# Nanobody variants against a Streptomyces zinc-ribbon protein

The target was a zinc-ribbon domain-containing protein from Streptomyces, or possibly one domain of it. Its binding site combined a largely hydrophobic helical surface with neighbouring loops and both ends of the chain.

Target sequence: MGYELRAQYAEGASPSSAGPLLEIWHMTEEGETQALCGRRLDPAAWTQPSTAWGTPAADPFCRECGVRYLRMGVG

Starting nanobody: EVQLVESGGGLVQPGRSLTLSCAASGFTVRYYVMGWYRQAPGKQRELVAAILADITVYADSVKGRFTISRDNAKNSIYLQMNSLRPEDTALYYCAAKPPGDIEKKYWGQGTQVTVSS

The predicted pose of the binder on its target:
Amino acid sequence: MGYELRAQYAEGASPSSAGPLLEIWHMTEEGETQALCGRRLDPAAWTQPSTAWGTPAADPFCRECGVRYLRMGVG
Amino acid sequence: EVQLVESGGGLVQPGRSLTLSCAASGFTVRYYVMGWYRQAPGKQRELVAAILADITVYADSVKGRFTISRDNAKNSIYLQMNSLRPEDTALYYCAAKPPGDIEKKYWGQGTQVTVSS
Repeated sequence: MGYELRAQYAEGASPSSAGPLLEIWHMTEEGETQALCGRRLDPAAWTQPSTAWGTPAADPFCRECGVRYLRMGVG
Repeated sequence: EVQLVESGGGLVQPGRSLTLSCAASGFTVRYYVMGWYRQAPGKQRELVAAILADITVYADSVKGRFTISRDNAKNSIYLQMNSLRPEDTALYYCAAKPPGDIEKKYWGQGTQVTVSS
């Protein structure tokens, strides 16, 4: 099962608007628009590989998504 | 070659403290999901604590008593174990996962922690 990061934009911004303002990155299953934290994200939002987590490319990052991801695979 | 070497286990009395260390080689701990697991006799291996970047998680049974930390300069992680209880008795393993790979893990050989009067 694969995971990716998906952007959440500042209120009133979107990937189609001129100069969208990134608010925070979330973790989703690949192709999904609902983040691990439960937030619904724009299907057209920017994505990047999950390997960007922990680097400047994925800063800031949703802490709840991180906690849930770290708990996955325990079992 | 990836290697994880645990140390610091031993026999301690209940209520005492112990620090486990895990030295990593063959990769940089900074970029990997690092964790401590434990396995008591007759039980399945369970997550104790994990860390990536500035995010940490703990098993409910150790929350408030155990602290995971990372030292990138020494390429090591640690587990500070306070207020130890007999039920913490287990073989403790260091584990490393590449970022983005839920299924692949590298394991150390383990270090025994025994909490007994």

Residues are numbered sequentially along each chain, without an antibody numbering scheme. On the target, Arg63, Gly66, Val67, Tyr69, Leu70 and Arg71 lay along a helix leading into the C-terminal tail, with the stretch from Ser50 to Thr55 nearby.

All structures and binding outcomes here were predicted, and none was measured. Each round mutated the template, meaning the best nanobody up to that point.

## Round 1: Isoleucine 102 to leucine

Changing isoleucine 102 to leucine in CDR3 left computed binding about the same. Isoleucine had packed against the target's Tyr3, Tyr69 and Met72, whereas leucine only grazed its Met1. That packing was apparently dispensable, and the template stayed as it was.

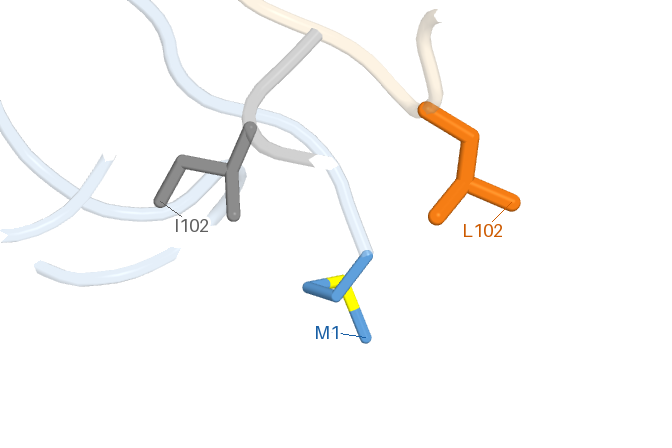
Isoleucine 102 to leucine near target Met1, with the old binder laid onto the new pose, the old side chain gray, the new one orange and the target blue. Throughout, dashed lines are the polar contacts of just the one model drawn; the text follows the consensus of the predictions, so the two can differ.

## Round 2: Isoleucine 102 to phenylalanine

Mutating isoleucine 102 to phenylalanine matched the template in silico and was not kept. The ring rested against the target's Tyr3 and Tyr69 but gave up Met72, so pairing aromatic side chains brought no evident advantage.

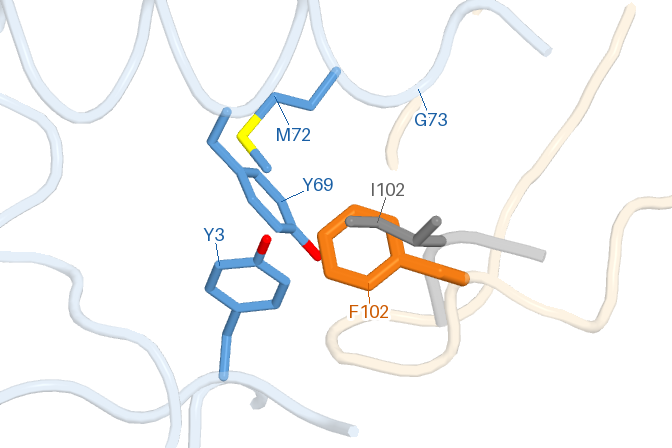
Isoleucine 102 to phenylalanine, with target Tyr3, Tyr69, Met72 and Gly73.

## Round 3: Glutamate 103 to aspartate

Computed binding held steady on shortening glutamate 103 to aspartate in CDR3. A marginal contact with target Met1 disappeared, as did the hydrogen bond from the nanobody's Gly100 backbone to target Tyr69. Neither seemed essential, and the template kept glutamate.

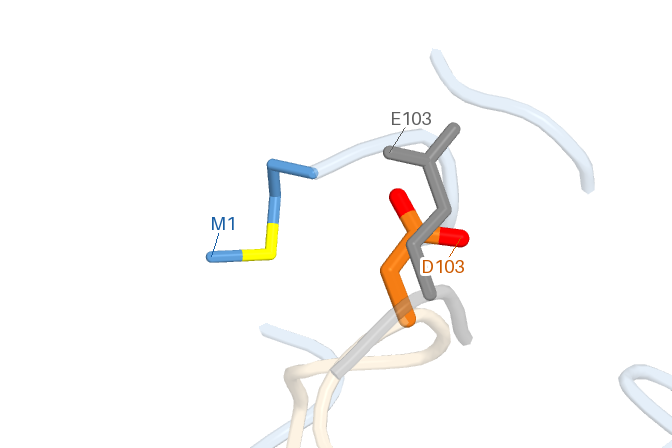
Glutamate 103 to aspartate, with target Met1.

## Round 4: Alanine 53 to glycine

In CDR2, alanine 53 to glycine made no real difference to computed binding. Alanine had only brushed target Gly54, so there was little to lose when glycine made no stable contact. The nanobody's Asp101 gained a backbone hydrogen bond to target Tyr69, but the template was unchanged.

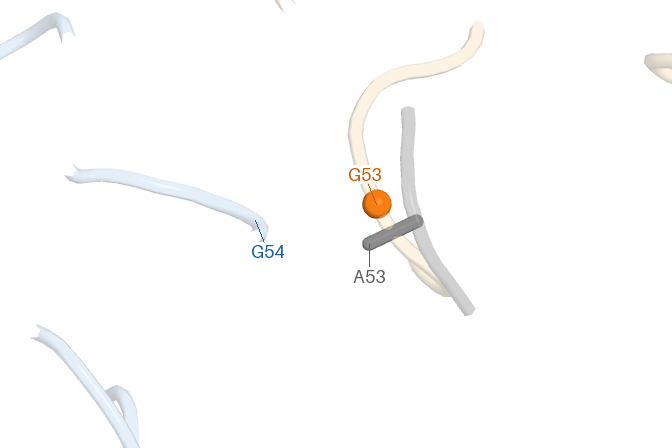
Alanine 53 to glycine, with target Gly54.

## Round 5: Valine 57 to histidine

The CDR2 mutation valine 57 to histidine underperformed in silico and was dropped. Valine had sat against Val67, Leu70 and Arg71 on the target helix. The variant could not be placed reliably, so its contacts were unknown, though a larger, more polar ring plausibly fitted that surface poorly.

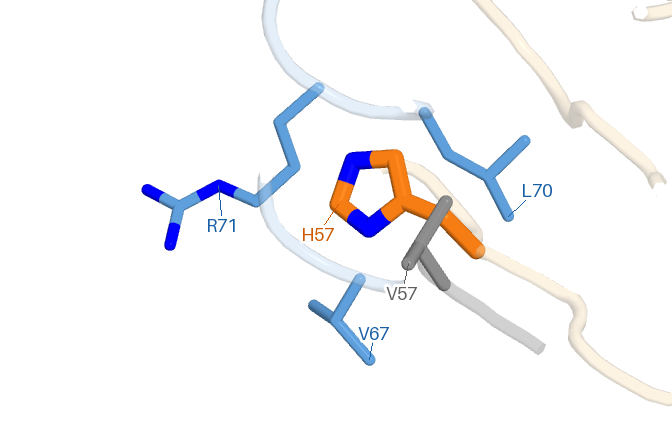
Valine 57 to histidine, with target Val67, Leu70 and Arg71.

## Round 6: Lysine 104 to tyrosine

Computed binding went up with lysine 104 to tyrosine, and this CDR3 variant became the template. Lysine had made no lasting contact, whereas tyrosine hydrogen-bonded to the backbone of target Leu70.

Elsewhere, the nanobody's Ile55 gained packing against target Phe61, and its Lys97 bonded to the backbone of target Tyr69. Framework Leu47 traded the target's Val74 for Arg71. The stiffer aromatic side chain may have helped reseat the nanobody, so the gain need not have come from its own bond alone.

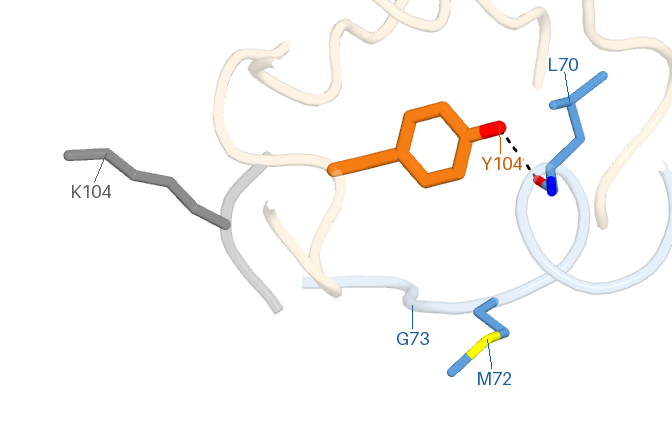
Lysine 104 to tyrosine, with target Leu70, Met72 and Gly73 and the old binder laid onto the new pose.

## Round 7: Proline 98 to glycine

Proline 98 to glycine, in CDR3, ran level with the new template in silico and was not adopted. Proline had scarcely reached target Tyr69, while glycine formed a backbone hydrogen bond to it. The nanobody's Ile55 lost its packing against target Leu70, which may have offset that bond.

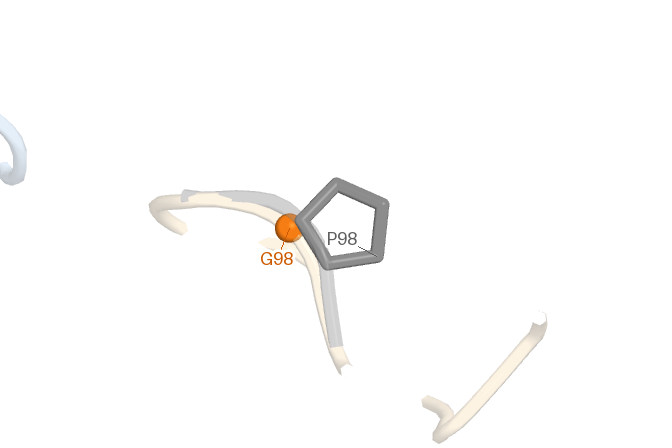
Proline 98 to glycine, with no target residue close enough to draw.

## Round 8: Alanine 50 to phenylalanine

Enlarging alanine 50 to phenylalanine in CDR2 sent computed binding down, so alanine stayed. Its methyl group had lain directly against target Leu70. The variant gave no trustworthy pose, leaving crowding by the ring a reasonable but unconfirmed explanation.

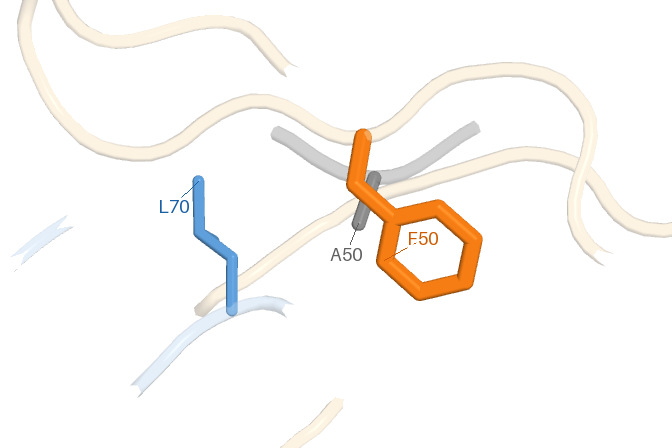
Alanine 50 to phenylalanine, with target Leu70.

## Round 9: Leucine 52 to histidine

Leucine 52 to histidine, also in CDR2, outperformed the template in silico and was carried forward alongside Tyr104. Leucine had packed against the target's Trp53 and Leu70. Histidine gave up Leu70 but stayed against Trp53 and hydrogen-bonded to its backbone. The imidazole probably suited this spot because it offered both a flat packing face and a polar edge.

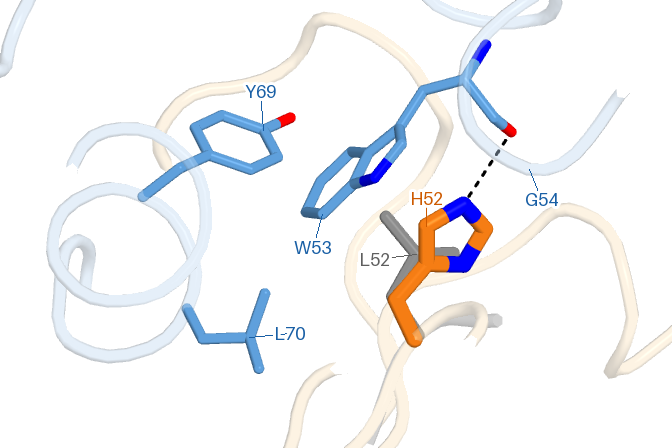
Leucine 52 to histidine, with target Trp53, Gly54, Tyr69 and Leu70.

## Round 10: Alanine 50 to tyrosine

With alanine 50 to tyrosine, computed binding went down sharply, and the mutation was discarded. Tyrosine retained alanine's contact with target Leu70, and added packing against target Gly73 and a hydrogen bond to its backbone.

The nanobody's Tyr31 gained packing against target Thr55, while its Lys97 and Pro99 gained hydrogen bonds to target Tyr69 and Ser50, respectively. Its Val33, Tyr37 and Leu47 lost their respective contacts with target Tyr69, Val74 and Arg71. These exchanges did not by themselves explain the drop, but the results for both aromatics suggested too little room at position 50.

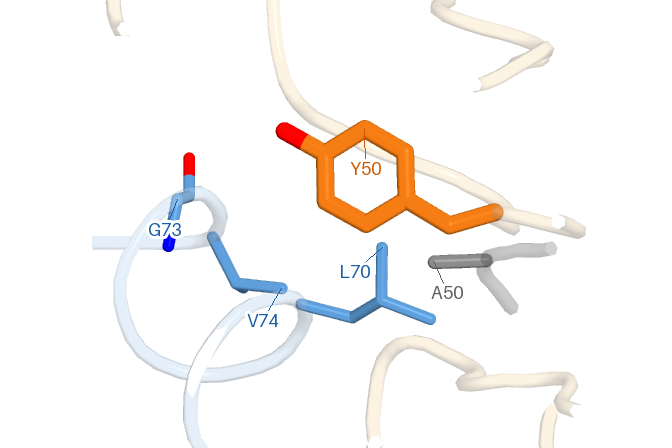
Alanine 50 to tyrosine, with target Leu70, Gly73 and Val74.

## Round 11: Isoleucine 51 to glutamine

Computed binding was essentially unmoved by isoleucine 51 to glutamine in CDR2, and the template stood. Both residues merely skimmed target Leu70, suggesting a peripheral position. The nanobody's Ala50 also lost its packing against that leucine at no apparent cost.

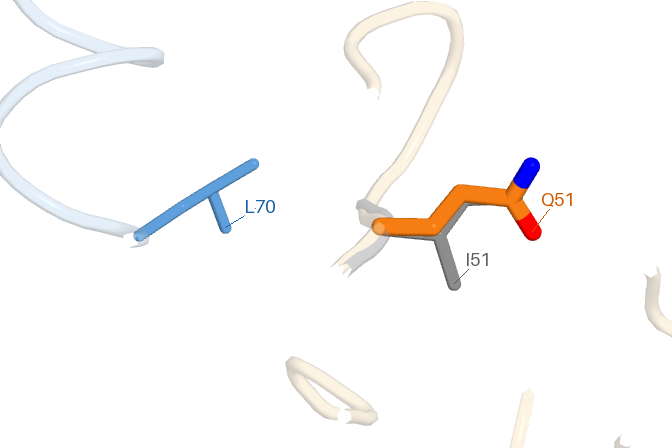
Isoleucine 51 to glutamine, with target Leu70.

## Round 12: Proline 98 to phenylalanine

Mutating proline 98 to phenylalanine pushed computed binding up, and Phe98 joined His52 and Tyr104 in the template. In place of proline's glancing contact with target Tyr69, the ring packed against target Thr51. Since glycine had changed little here, the added side chain probably mattered more than the removal of proline.

The nanobody's Tyr31, Lys97 and Pro99 gained the same contacts as in round 10, and its Val33, Tyr37 and Leu47 lost the same ones. That rearrangement thus accompanied opposite outcomes and could not alone account for either.

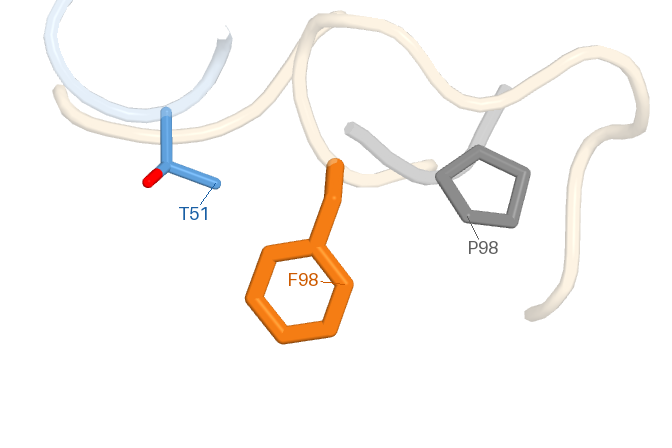
Proline 98 to phenylalanine, with target Thr51.

## Round 13: Tyrosine 58 to serine

Tyrosine 58 to serine in CDR2 performed on a par with the template in silico and was not retained. Both residues hydrogen-bonded to target Arg71 through their own backbone, which likely explained why the ring was expendable.

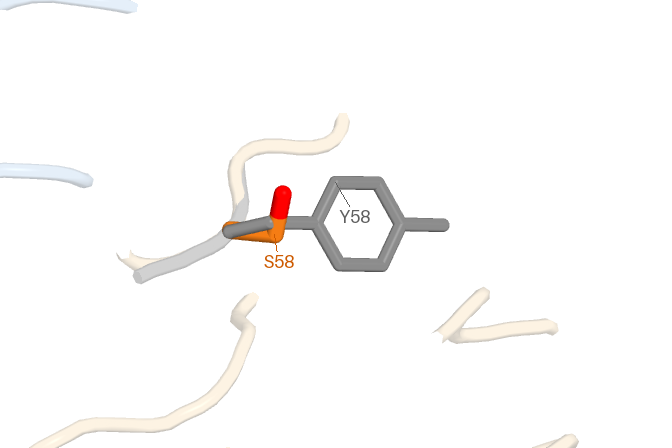
Tyrosine 58 to serine, with no target residue near enough to show.

## Round 14: Isoleucine 55 to glycine

Computed binding went down on cutting isoleucine 55 to glycine, so the template kept isoleucine. This CDR2 side chain had nestled among the target's Trp53, Phe61, Arg63, Gly66, Val67 and Leu70, whereas glycine only grazed Leu70. The nanobody's Ala53 picked up packing against target Trp53, apparently too little to replace the lost hydrophobic surface.

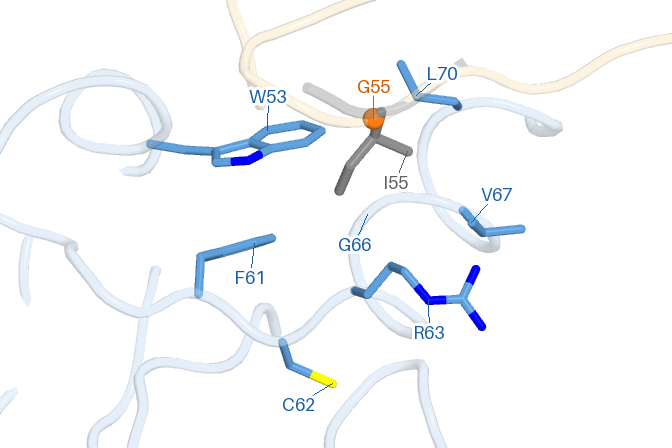
Isoleucine 55 to glycine, with target Trp53, Phe61, Arg63, Gly66, Val67 and Leu70.

## Round 15: Isoleucine 102 to leucine

On the current template, isoleucine 102 to leucine again left computed binding about level and was passed over. By now isoleucine packed only against target Met1, and leucine reached both Met1 and Tyr3. This part of CDR3 seemed indifferent to the exact hydrophobic shape.

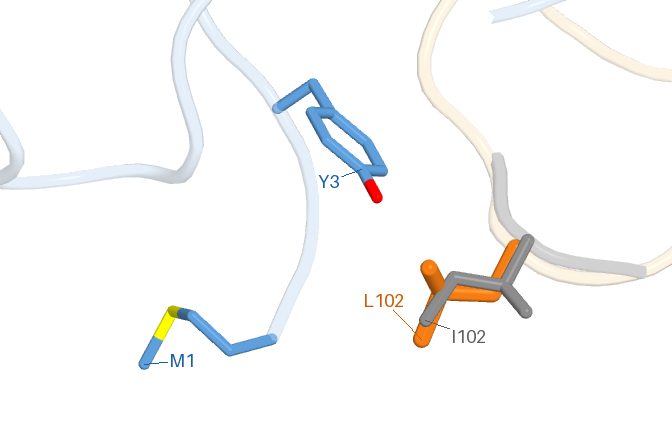
Isoleucine 102 to leucine, with target Met1 and Tyr3.

## Round 16: Glycine 100 to tyrosine

Glycine 100 to tyrosine in CDR3 underperformed by a wide margin in silico and was rejected. Glycine's backbone had bonded to target Tyr69, whereas tyrosine bonded through its backbone to target Ser50 and packed against Thr51.

The nanobody's Phe98 lost its hold on that threonine, and its Pro99 switched its backbone bond from target Ser50 to Tyr69. Tyrosine appeared to displace its neighbours, perhaps disrupting a turn that relied on glycine's small size and backbone freedom.

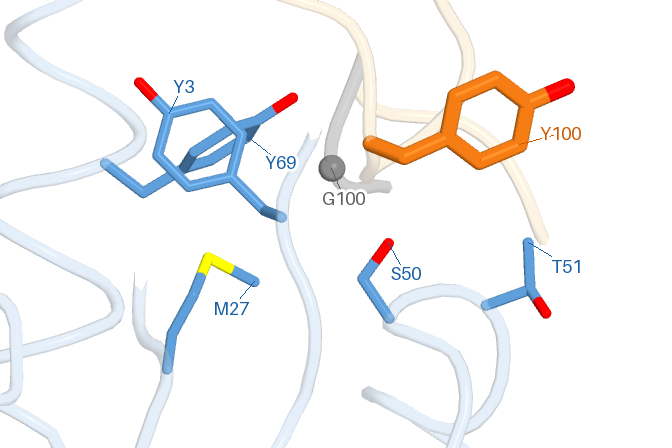
Glycine 100 to tyrosine, with target Tyr3, Met27, Ser50, Thr51 and Tyr69.

## Round 17: Proline 99 to tryptophan

Changing proline 99 to tryptophan in CDR3 drove computed binding far down, and proline stayed. It had packed against target Thr51 and made a backbone hydrogen bond to target Ser50. No dependable pose emerged for tryptophan, so excess bulk and lost loop rigidity both remained possible causes.

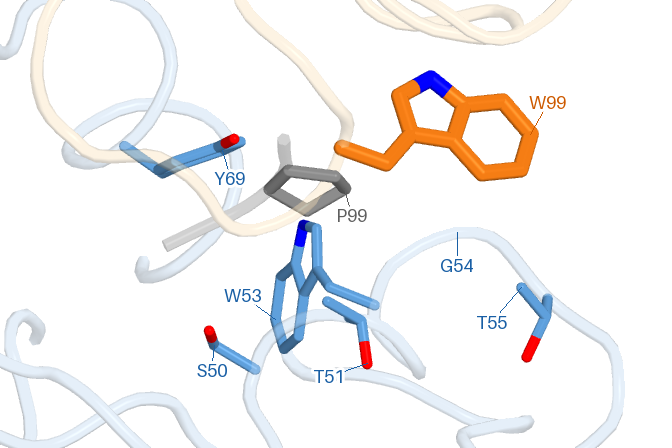
Proline 99 to tryptophan, with target Ser50, Thr51, Trp53, Gly54, Thr55 and Tyr69.

## The resulting nanobody

The best design combined lysine 104 to tyrosine, leucine 52 to histidine and proline 98 to phenylalanine. It far outperformed the start in silico, and its interface was predicted with confidence.

Final nanobody: EVQLVESGGGLVQPGRSLTLSCAASGFTVRYYVMGWYRQAPGKQRELVAAIHADITVYADSVKGRFTISRDNAKNSIYLQMNSLRPEDTALYYCAAKFPGDIEYKYWGQGTQVTVSS

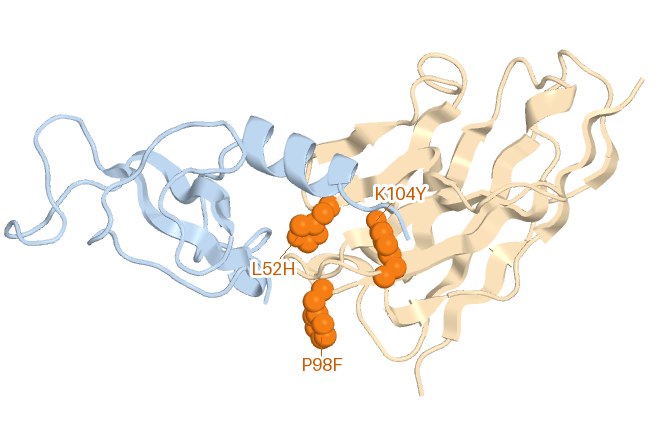
The whole final complex, with the target pale blue, the nanobody pale orange and the side chains that differ from the start as orange spheres.

## What this target wants from a binder

The predictions favored aliphatic packing against the target helix. The nanobody's Ile55 covered the patch between that helix and target Trp53, and its Val33, Ala50 and Val57 also gathered around target Leu70. Beside them, binder position 52 favored histidine, which could both pack and hydrogen-bond. Binder Asp54 formed a salt bridge with target Arg63 in the final model, though its contribution was never tested.

In CDR3, the predictions favored an aromatic Phe98 against target Thr51, followed by compact Pro99 and Gly100. The binder's Lys97 side chain and the backbones of its Gly100 and Asp101 hydrogen-bonded to target Tyr69. Tyrosine was preferred to lysine at binder position 104, although its bond was absent from the final interface and its role may have been indirect.

Binder positions 51, 53, 58, 102 and 103 tolerated the mutations tried. The predictions argued against aromatic bulk at binder positions 50, 99 and 100, against histidine at 57, and against stripping away the side chain at 55.